Editing a minibinder against a bacterial phosphoribosyltransferase domain

The binder covers a patch of loops, helices and strands on a bacterial phosphoribosyltransferase domain-containing protein, where hydrophobic side chains lie among polar ones. Every structure here is computed, and each edit's effect is inferred from those predictions rather than measured.

Target: METGEHTIVELPELRNCVKVFRDREHAGEVLAGMLAEYRGTDTRVLGILAGGVPVAAAISRALELPLDVAVVSKITLPWNSEMGYGAVAFDGTVQLNDALIQNLGLGPRDVEAGIARTREKVNSRLQRFCAEPAAALAGHGVILVDDGLASGFTLLTAIAAVQHAKPARLWVAVPTGHGDSAQRIAAAVDALYCANVRTTHGFAVADAYEHWSDVSEDDALALLRAARRPHGTVH

Starting binder, 82 residues: MDIFDFLKERAKNFSPEVQEQIEDIYYALKQDEINWGGSEEEEKLVLEALIEYRIMNMEDEEQREEMEELYEEVEEFYAERR

The two are predicted to dock like this:
Amino acid sequence: METGEHTIVELPELRNCVKVFRDREHAGEVLAGMLAEYRGTDTRVLGILAGGVPVAAAISRALELPLDVAVVSKITLPWNSEMGYGAVAFDGTVQLNDALIQNLGLGPRDVEAGIARTREKVNSRLQRFCAEPAAALAGHGVILVDDGLASGFTLLTAIAAVQHAKPARLWVAVPTGHGDSAQRIAAAVDALYCANVRTTHGFAVADAYEHWSDVSEDDALALLRAARRPHGTVH
Amino acid sequence: MDIFDFLKERAKNFSPEVQEQIEDIYYALKQDEINWGGSEEEEKLVLEALIEYRIMNMEDEEQREEMEELYEEVEEFYAERR
């Protein structure tokens, strides 16, 4: 084992390119090609709700691996719901951005209230999606999937939650990611698969996609239910 | 010009009290831990949160108006880069 080195599997022809995927389904098909060695293995695919699910569904379909969801929600600022200072994952794991909390003067009571509110959201989503218990991951390979990797804060929280369940292996697959975040994620898992690594100025997940829109929970649930149907494909 | 150069140049046009706040914002934004990943979208969101916090907490109306002007200029800075 090389000390301090981590495995990032990328497509060099996509490095620093934009508009490389038609949509999330196409991005998942590209990732499935990179993950082909896991077909036929004892591996689970977990899509981070909601945007990761279309990507994960494409991987699950192509590799014929079981699909489930990973629920992680940002703990958002009281005055800016787009900016999170932490995340809560499906097993109750909490991670906080201490630097941001300190610089914004958030007190312990503000943070405690934010955590509690976010836990309620996570629990509600777990029930809605009939997510399998985290214990079901024990001893299996796990591919954790999102639609992109900006800061990686929510993804790191999901990684910690999956690792608490003691999987045999943990891989992460994202179609597009910032190089610094990719290094941080790869250090926490067995390997990161990231088709489109960008180190250029101005990273946004959406720039990798020709068609980018919000994924509704209804759409994600439909994809999950389609993957769970007991009737397999013909033949 | 990156956002750090922008903040330095814009600070010169504000009152001493607001210049001090912009300097604090500058050094907060320089912390690697506060803006993981280095994406411009995340950088913008962090910077806007730091400015909004000051707008919400400044008692002096003129200083608050200067911070609001900075907020608008930051929006324009990132809009020009798209």

Each step edits the best design so far and is compared with it. An edit is carried forward only where stated.

Q: Binder Glu33, in helix 2, grazes the target's Asn97 and Ala99. Does E33Y improve, impair or maintain binding?

A: It likely maintains binding. The tyrosine hydrogen-bonds to target Asp180, while binder Ile34 leaves target Ala99, Leu100 and Asn103. Gains and losses may cancel.

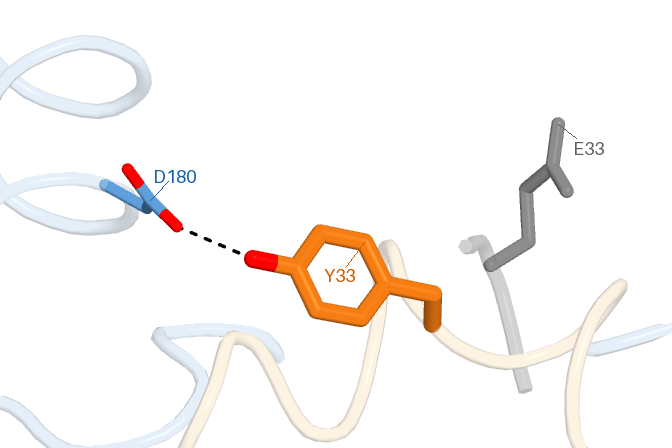
E33Y near target Asp180, with the old binder laid onto the new pose; the old side chain is gray, the new one orange and target residues blue. These views use one predicted model apiece and draw its polar contacts as dashes; the text follows the consensus of the predictions, so the two can differ.

Q: Binder Met56, in helix 3, rests against the target's Trp79. If M56Y were made, would binding suffer?

A: Yes, predicted binding suffers, and no reliable pose emerges. Flexible methionine may fit against the indole better than a rigid ring does.

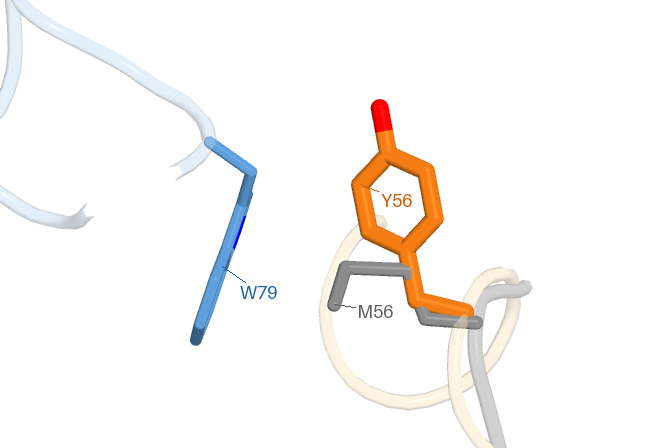
M56Y beside target Trp79.

Q: Binder Ala49, in helix 3, lightly brushes the target's Leu77, Trp79 and Leu104. What does A49M do to binding?

A: It greatly weakens predicted binding, leaving the binder's placement uncertain. Methionine matches these hydrophobic neighbors chemically but probably lacks room.

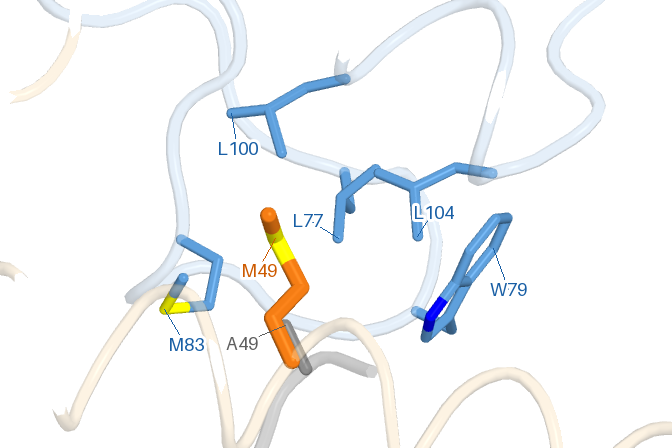
A49M among target Leu77, Trp79, Met83, Leu100 and Leu104.

Q: Binder Leu45, in helix 3, lies against the target's Met83. Is L45E likely to hurt the interaction?

A: Yes, it likely hurts, and no convincing complex forms. A carboxylate probably suits neither the methionine nor the target's nearby Glu82.

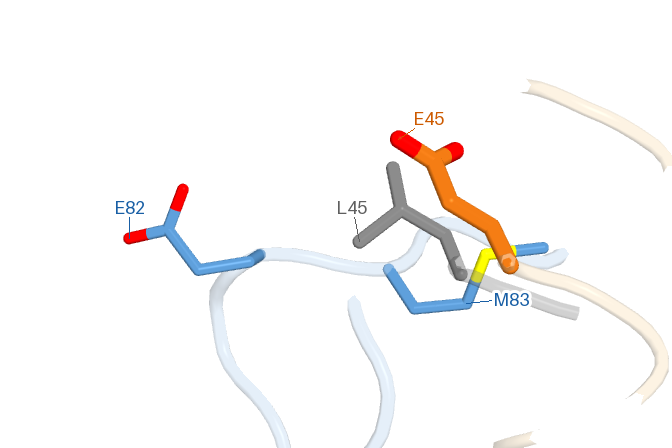
L45E beside target Glu82 and Met83.

Q: Binder Ser39, in the loop between helices 2 and 3, skims the target's Ala150, His178 and Phe203. Is S39D harmful or helpful to the complex?

A: Helpful, by prediction, and it is carried forward. Asp39 settles against target Ala150. Binder Asp32 gains a hydrogen bond to target Asn97, and binder Ile34 trades its packing for a backbone hydrogen bond to target Arg184. Aspartate may steady the turn into helix 3.

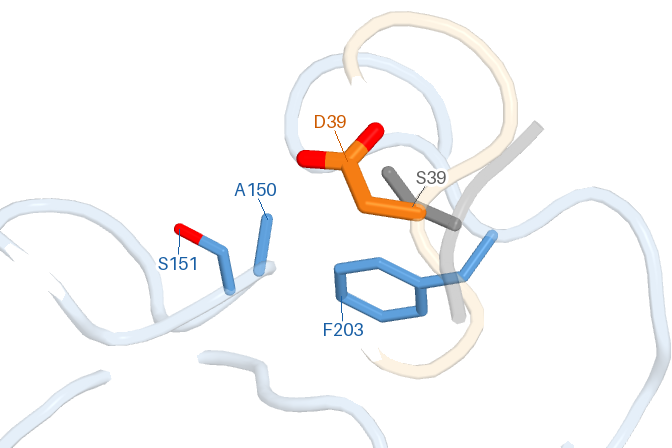
S39D near target Ala150, Ser151 and Phe203.

Q: Binder Gly38, in the same loop, just reaches the target's His178, Gly202 and Phe203. Does G38Y improve, impair or maintain binding?

A: It likely maintains binding. The ring meets target Ser151 and binder Trp36 reaches target Asn97 and Phe153, but binder Gln31 loses target Ala99 and Asn103. The interface seems to rearrange without net benefit.

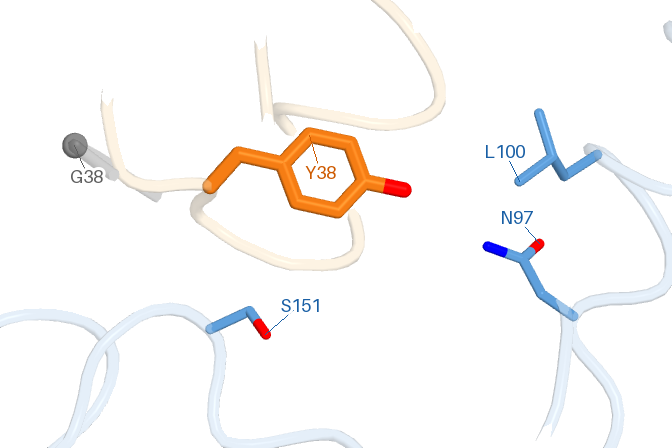
G38Y with target Asn97, Leu100 and Ser151, the old binder laid onto the new pose.

Q: Binder Glu42, in helix 3, forms a salt bridge with the target's Lys74. If E42T were made, would binding suffer?

A: No, it is predicted to hold steady. Threonine only grazes target Ser151, so the salt bridge appears dispensable in this design.

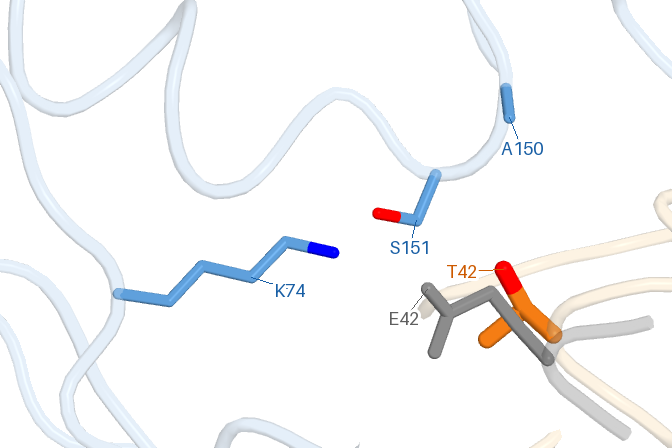
E42T near target Lys74, Ala150 and Ser151.

Q: Binder Glu40, at the start of helix 3, sits against the target's Gly202. What does E40I do to binding?

A: Nothing notable in the prediction. Isoleucine keeps that contact and makes a backbone-to-backbone hydrogen bond with target Phe203. Neither requires a charged side chain.

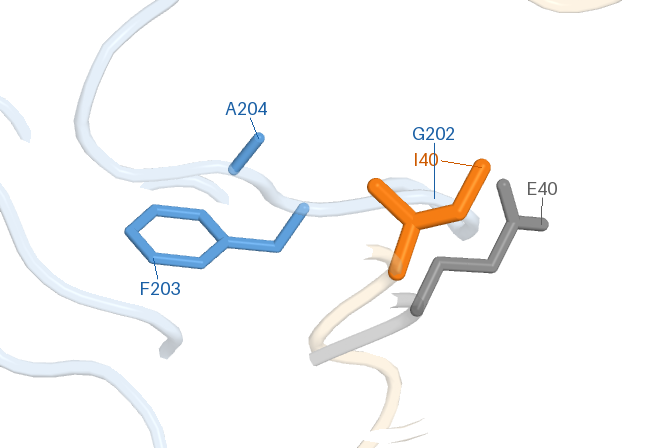
E40I beside target Gly202, Phe203 and Ala204.

Q: Binder Ala49 now lightly touches the target's Leu77, Trp79, Met83 and Leu104. Is A49P likely to hurt the interaction?

A: Yes, it likely hurts badly, and no dependable pose is found. Proline lacks the backbone NH that a helix needs and probably distorts helix 3 where it meets the target.

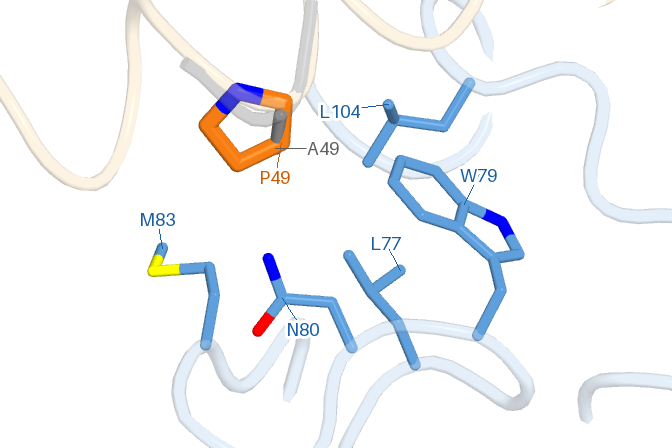
A49P among target Leu77, Trp79, Asn80, Met83 and Leu104.

Q: Binder Asp32, in helix 2, hydrogen-bonds to the target's Asn97. Is D32S harmful or helpful?

A: Very harmful, by prediction. Serine hardly reaches target Asn97, and binder Gln31 loses its hydrogen bond to target Asn103, although binder Arg54 gains one to that residue's backbone. Aspartate's reach and carboxylate probably help anchor helix 2.

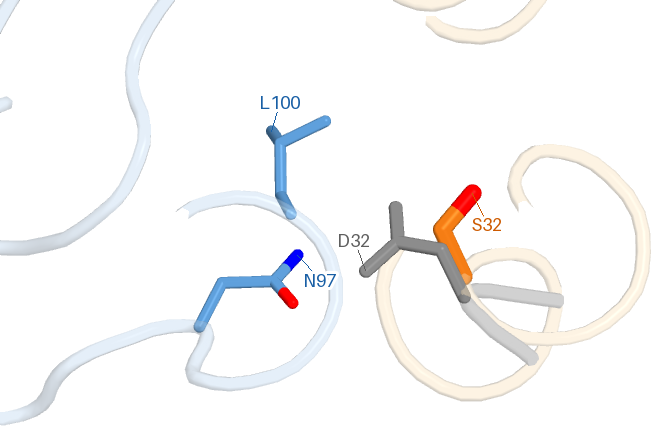
D32S near target Asn97 and Leu100.

Q: Binder Ala49 still faces the target's Leu77, Trp79, Met83 and Leu104, with only light contact. Does A49K improve, impair or maintain binding?

A: It likely impairs binding severely, with no trustworthy pose. Lysine would push both length and charge into a hydrophobic spot that seems to have little spare room.

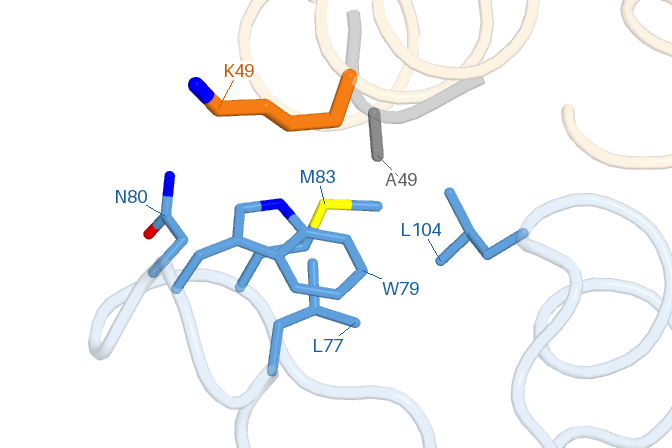
A49K among target Leu77, Trp79, Asn80, Met83 and Leu104.

Q: Binder Glu40 still lies against the target's Gly202. If E40L were made, would binding suffer?

A: No, it is expected to hold steady. Leucine keeps the contact, and binder Ile34 comes to rest against target Arg184. As with isoleucine, side-chain identity seems to matter little here.

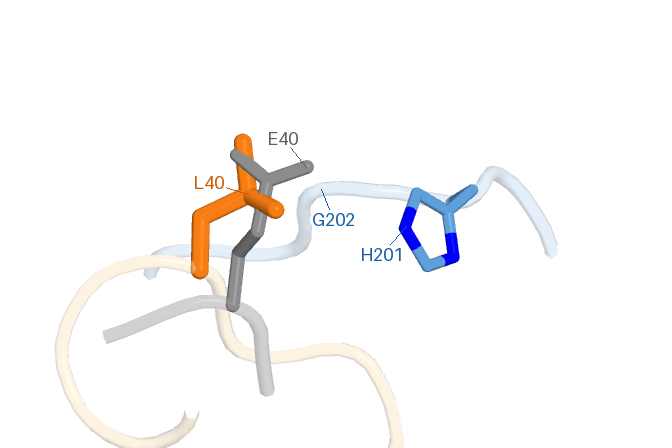
E40L beside target His201 and Gly202.

Q: Binder Leu70, in helix 4, has no lasting contact with the target. What does L70F do to binding?

A: It strengthens predicted binding and is carried forward. Phe70 also stays clear of the target, but binder Trp36 now nestles against target Ser151 and Phe153, and binder Asn35 takes over from Ile34 the backbone hydrogen bond to target Arg184. The larger ring may act indirectly, by adjusting the binder's own packing.

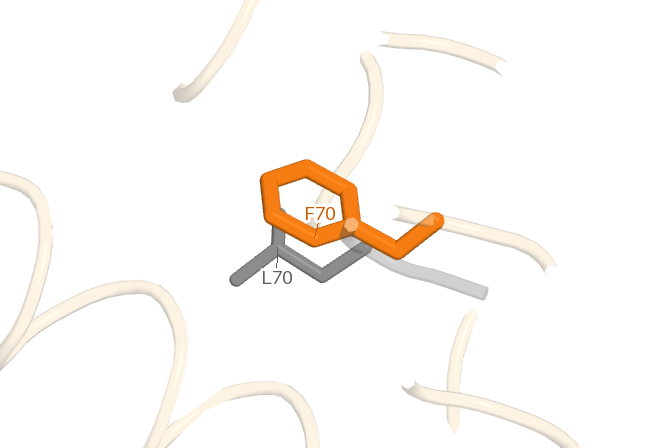
L70F, with no target residue close enough to be drawn.

Q: Binder Arg81, near the end of helix 4, brushes the target's His201. Is R81Y likely to hurt the interaction?

A: Yes, it likely hurts. Tyrosine finds no stable partner, binder Trp36 leaves target Ser151 and Phe153, and the backbone bond to target Arg184 returns to binder Ile34. That shift may matter more than the faint contact lost.

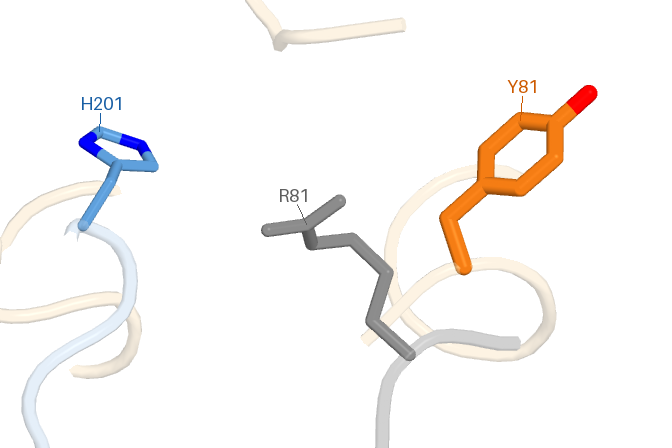
R81Y near target His201.

Q: Binder Ala28, in helix 2, sits against the target's Asn103. Is A28S harmful or helpful?

A: It is predicted to be very harmful. Serine keeps the contact, but binder Trp36 loses target Ser151 and Phe153, and binder Asn35 loses its bond to target Arg184. Serine favors helices less than alanine does and may unsettle helix 2.

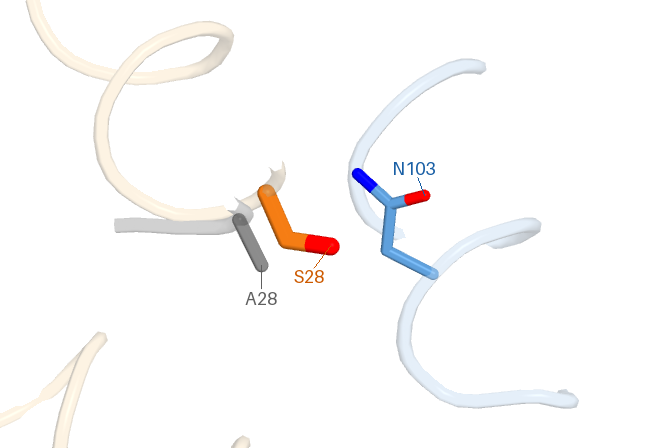
A28S beside target Asn103.

Q: Binder Asp2, in the N-terminal loop, makes no persistent target contact. Does D2N improve, impair or maintain binding?

A: It likely impairs binding. Asn2 has no steady partner either. Backbone hydrogen bonds rearrange around the end of binder helix 2, and Trp36 again leaves target Ser151 and Phe153. The contacts do not explain this distant effect.

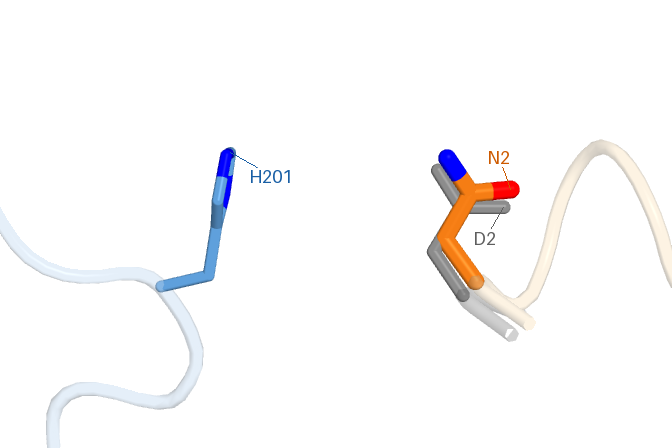
D2N with target His201.

Q: Binder Glu42 now hydrogen-bonds to the target's Ser151. If E42S were made, would binding suffer?

A: Yes, predicted binding suffers greatly. Serine only skims target Ser151, binder Trp36 loses target Phe153 and Leu156, and binder Asn35 loses its bond to target Arg184. Threonine was tolerated before L70F, so the cause could be its missing methyl group or a greater reliance on glutamate in the current pose.

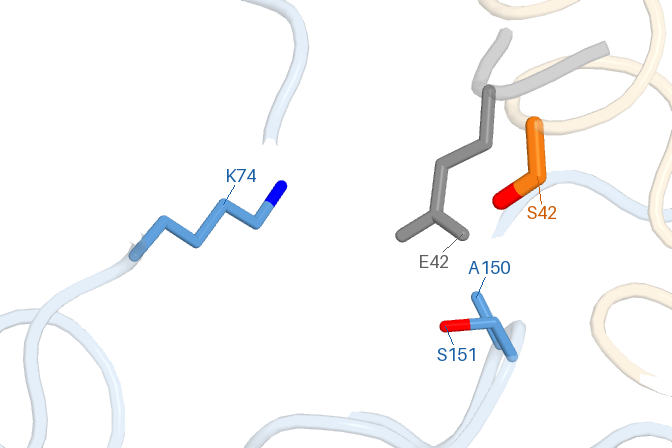
E42S near target Lys74, Ala150 and Ser151.

The best design overall carries S39D+L70F and is predicted to bind far better than the start, with a confidently modelled interface.

Final binder: MDIFDFLKERAKNFSPEVQEQIEDIYYALKQDEINWGGDEEEEKLVLEALIEYRIMNMEDEEQREEMEEFYEEVEEFYAERR

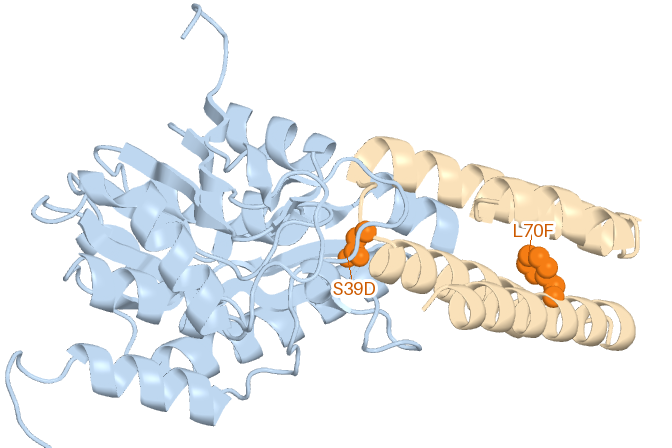
The final complex, with the target pale blue, the binder pale orange and the side chains that differ from the start as orange spheres.

Against this target, the predictions favor a close fit of binder helix 3 to the hydrophobic patch around target Trp79, Met83 and Leu104. That means small alanine at binder position 49, leucine rather than an acid at 45, and methionine rather than tyrosine at 56. Binder Val46, Leu50 and Tyr53 complete this face, though they were never edited.

In binder helix 2, the predictions favor Ala28 against target Asn103 and Asp32 bonded to target Asn97. They also favor a pose that seats binder Trp36 against target Ser151, Phe153 and Leu156, apparently helped from a distance by binder Phe70. Binder Asp39 suits the spot beside target Ala150, and binder Glu42 supplies a hydrogen bond to target Ser151.

Binder positions 33, 38 and 40 accept the larger or more hydrophobic residues tried, without predicted gain. The predictions argue against long side chains or proline at binder position 49, serine at 28, 32 or 42, and treating peripheral residues such as binder Asp2 and Arg81 as free to change.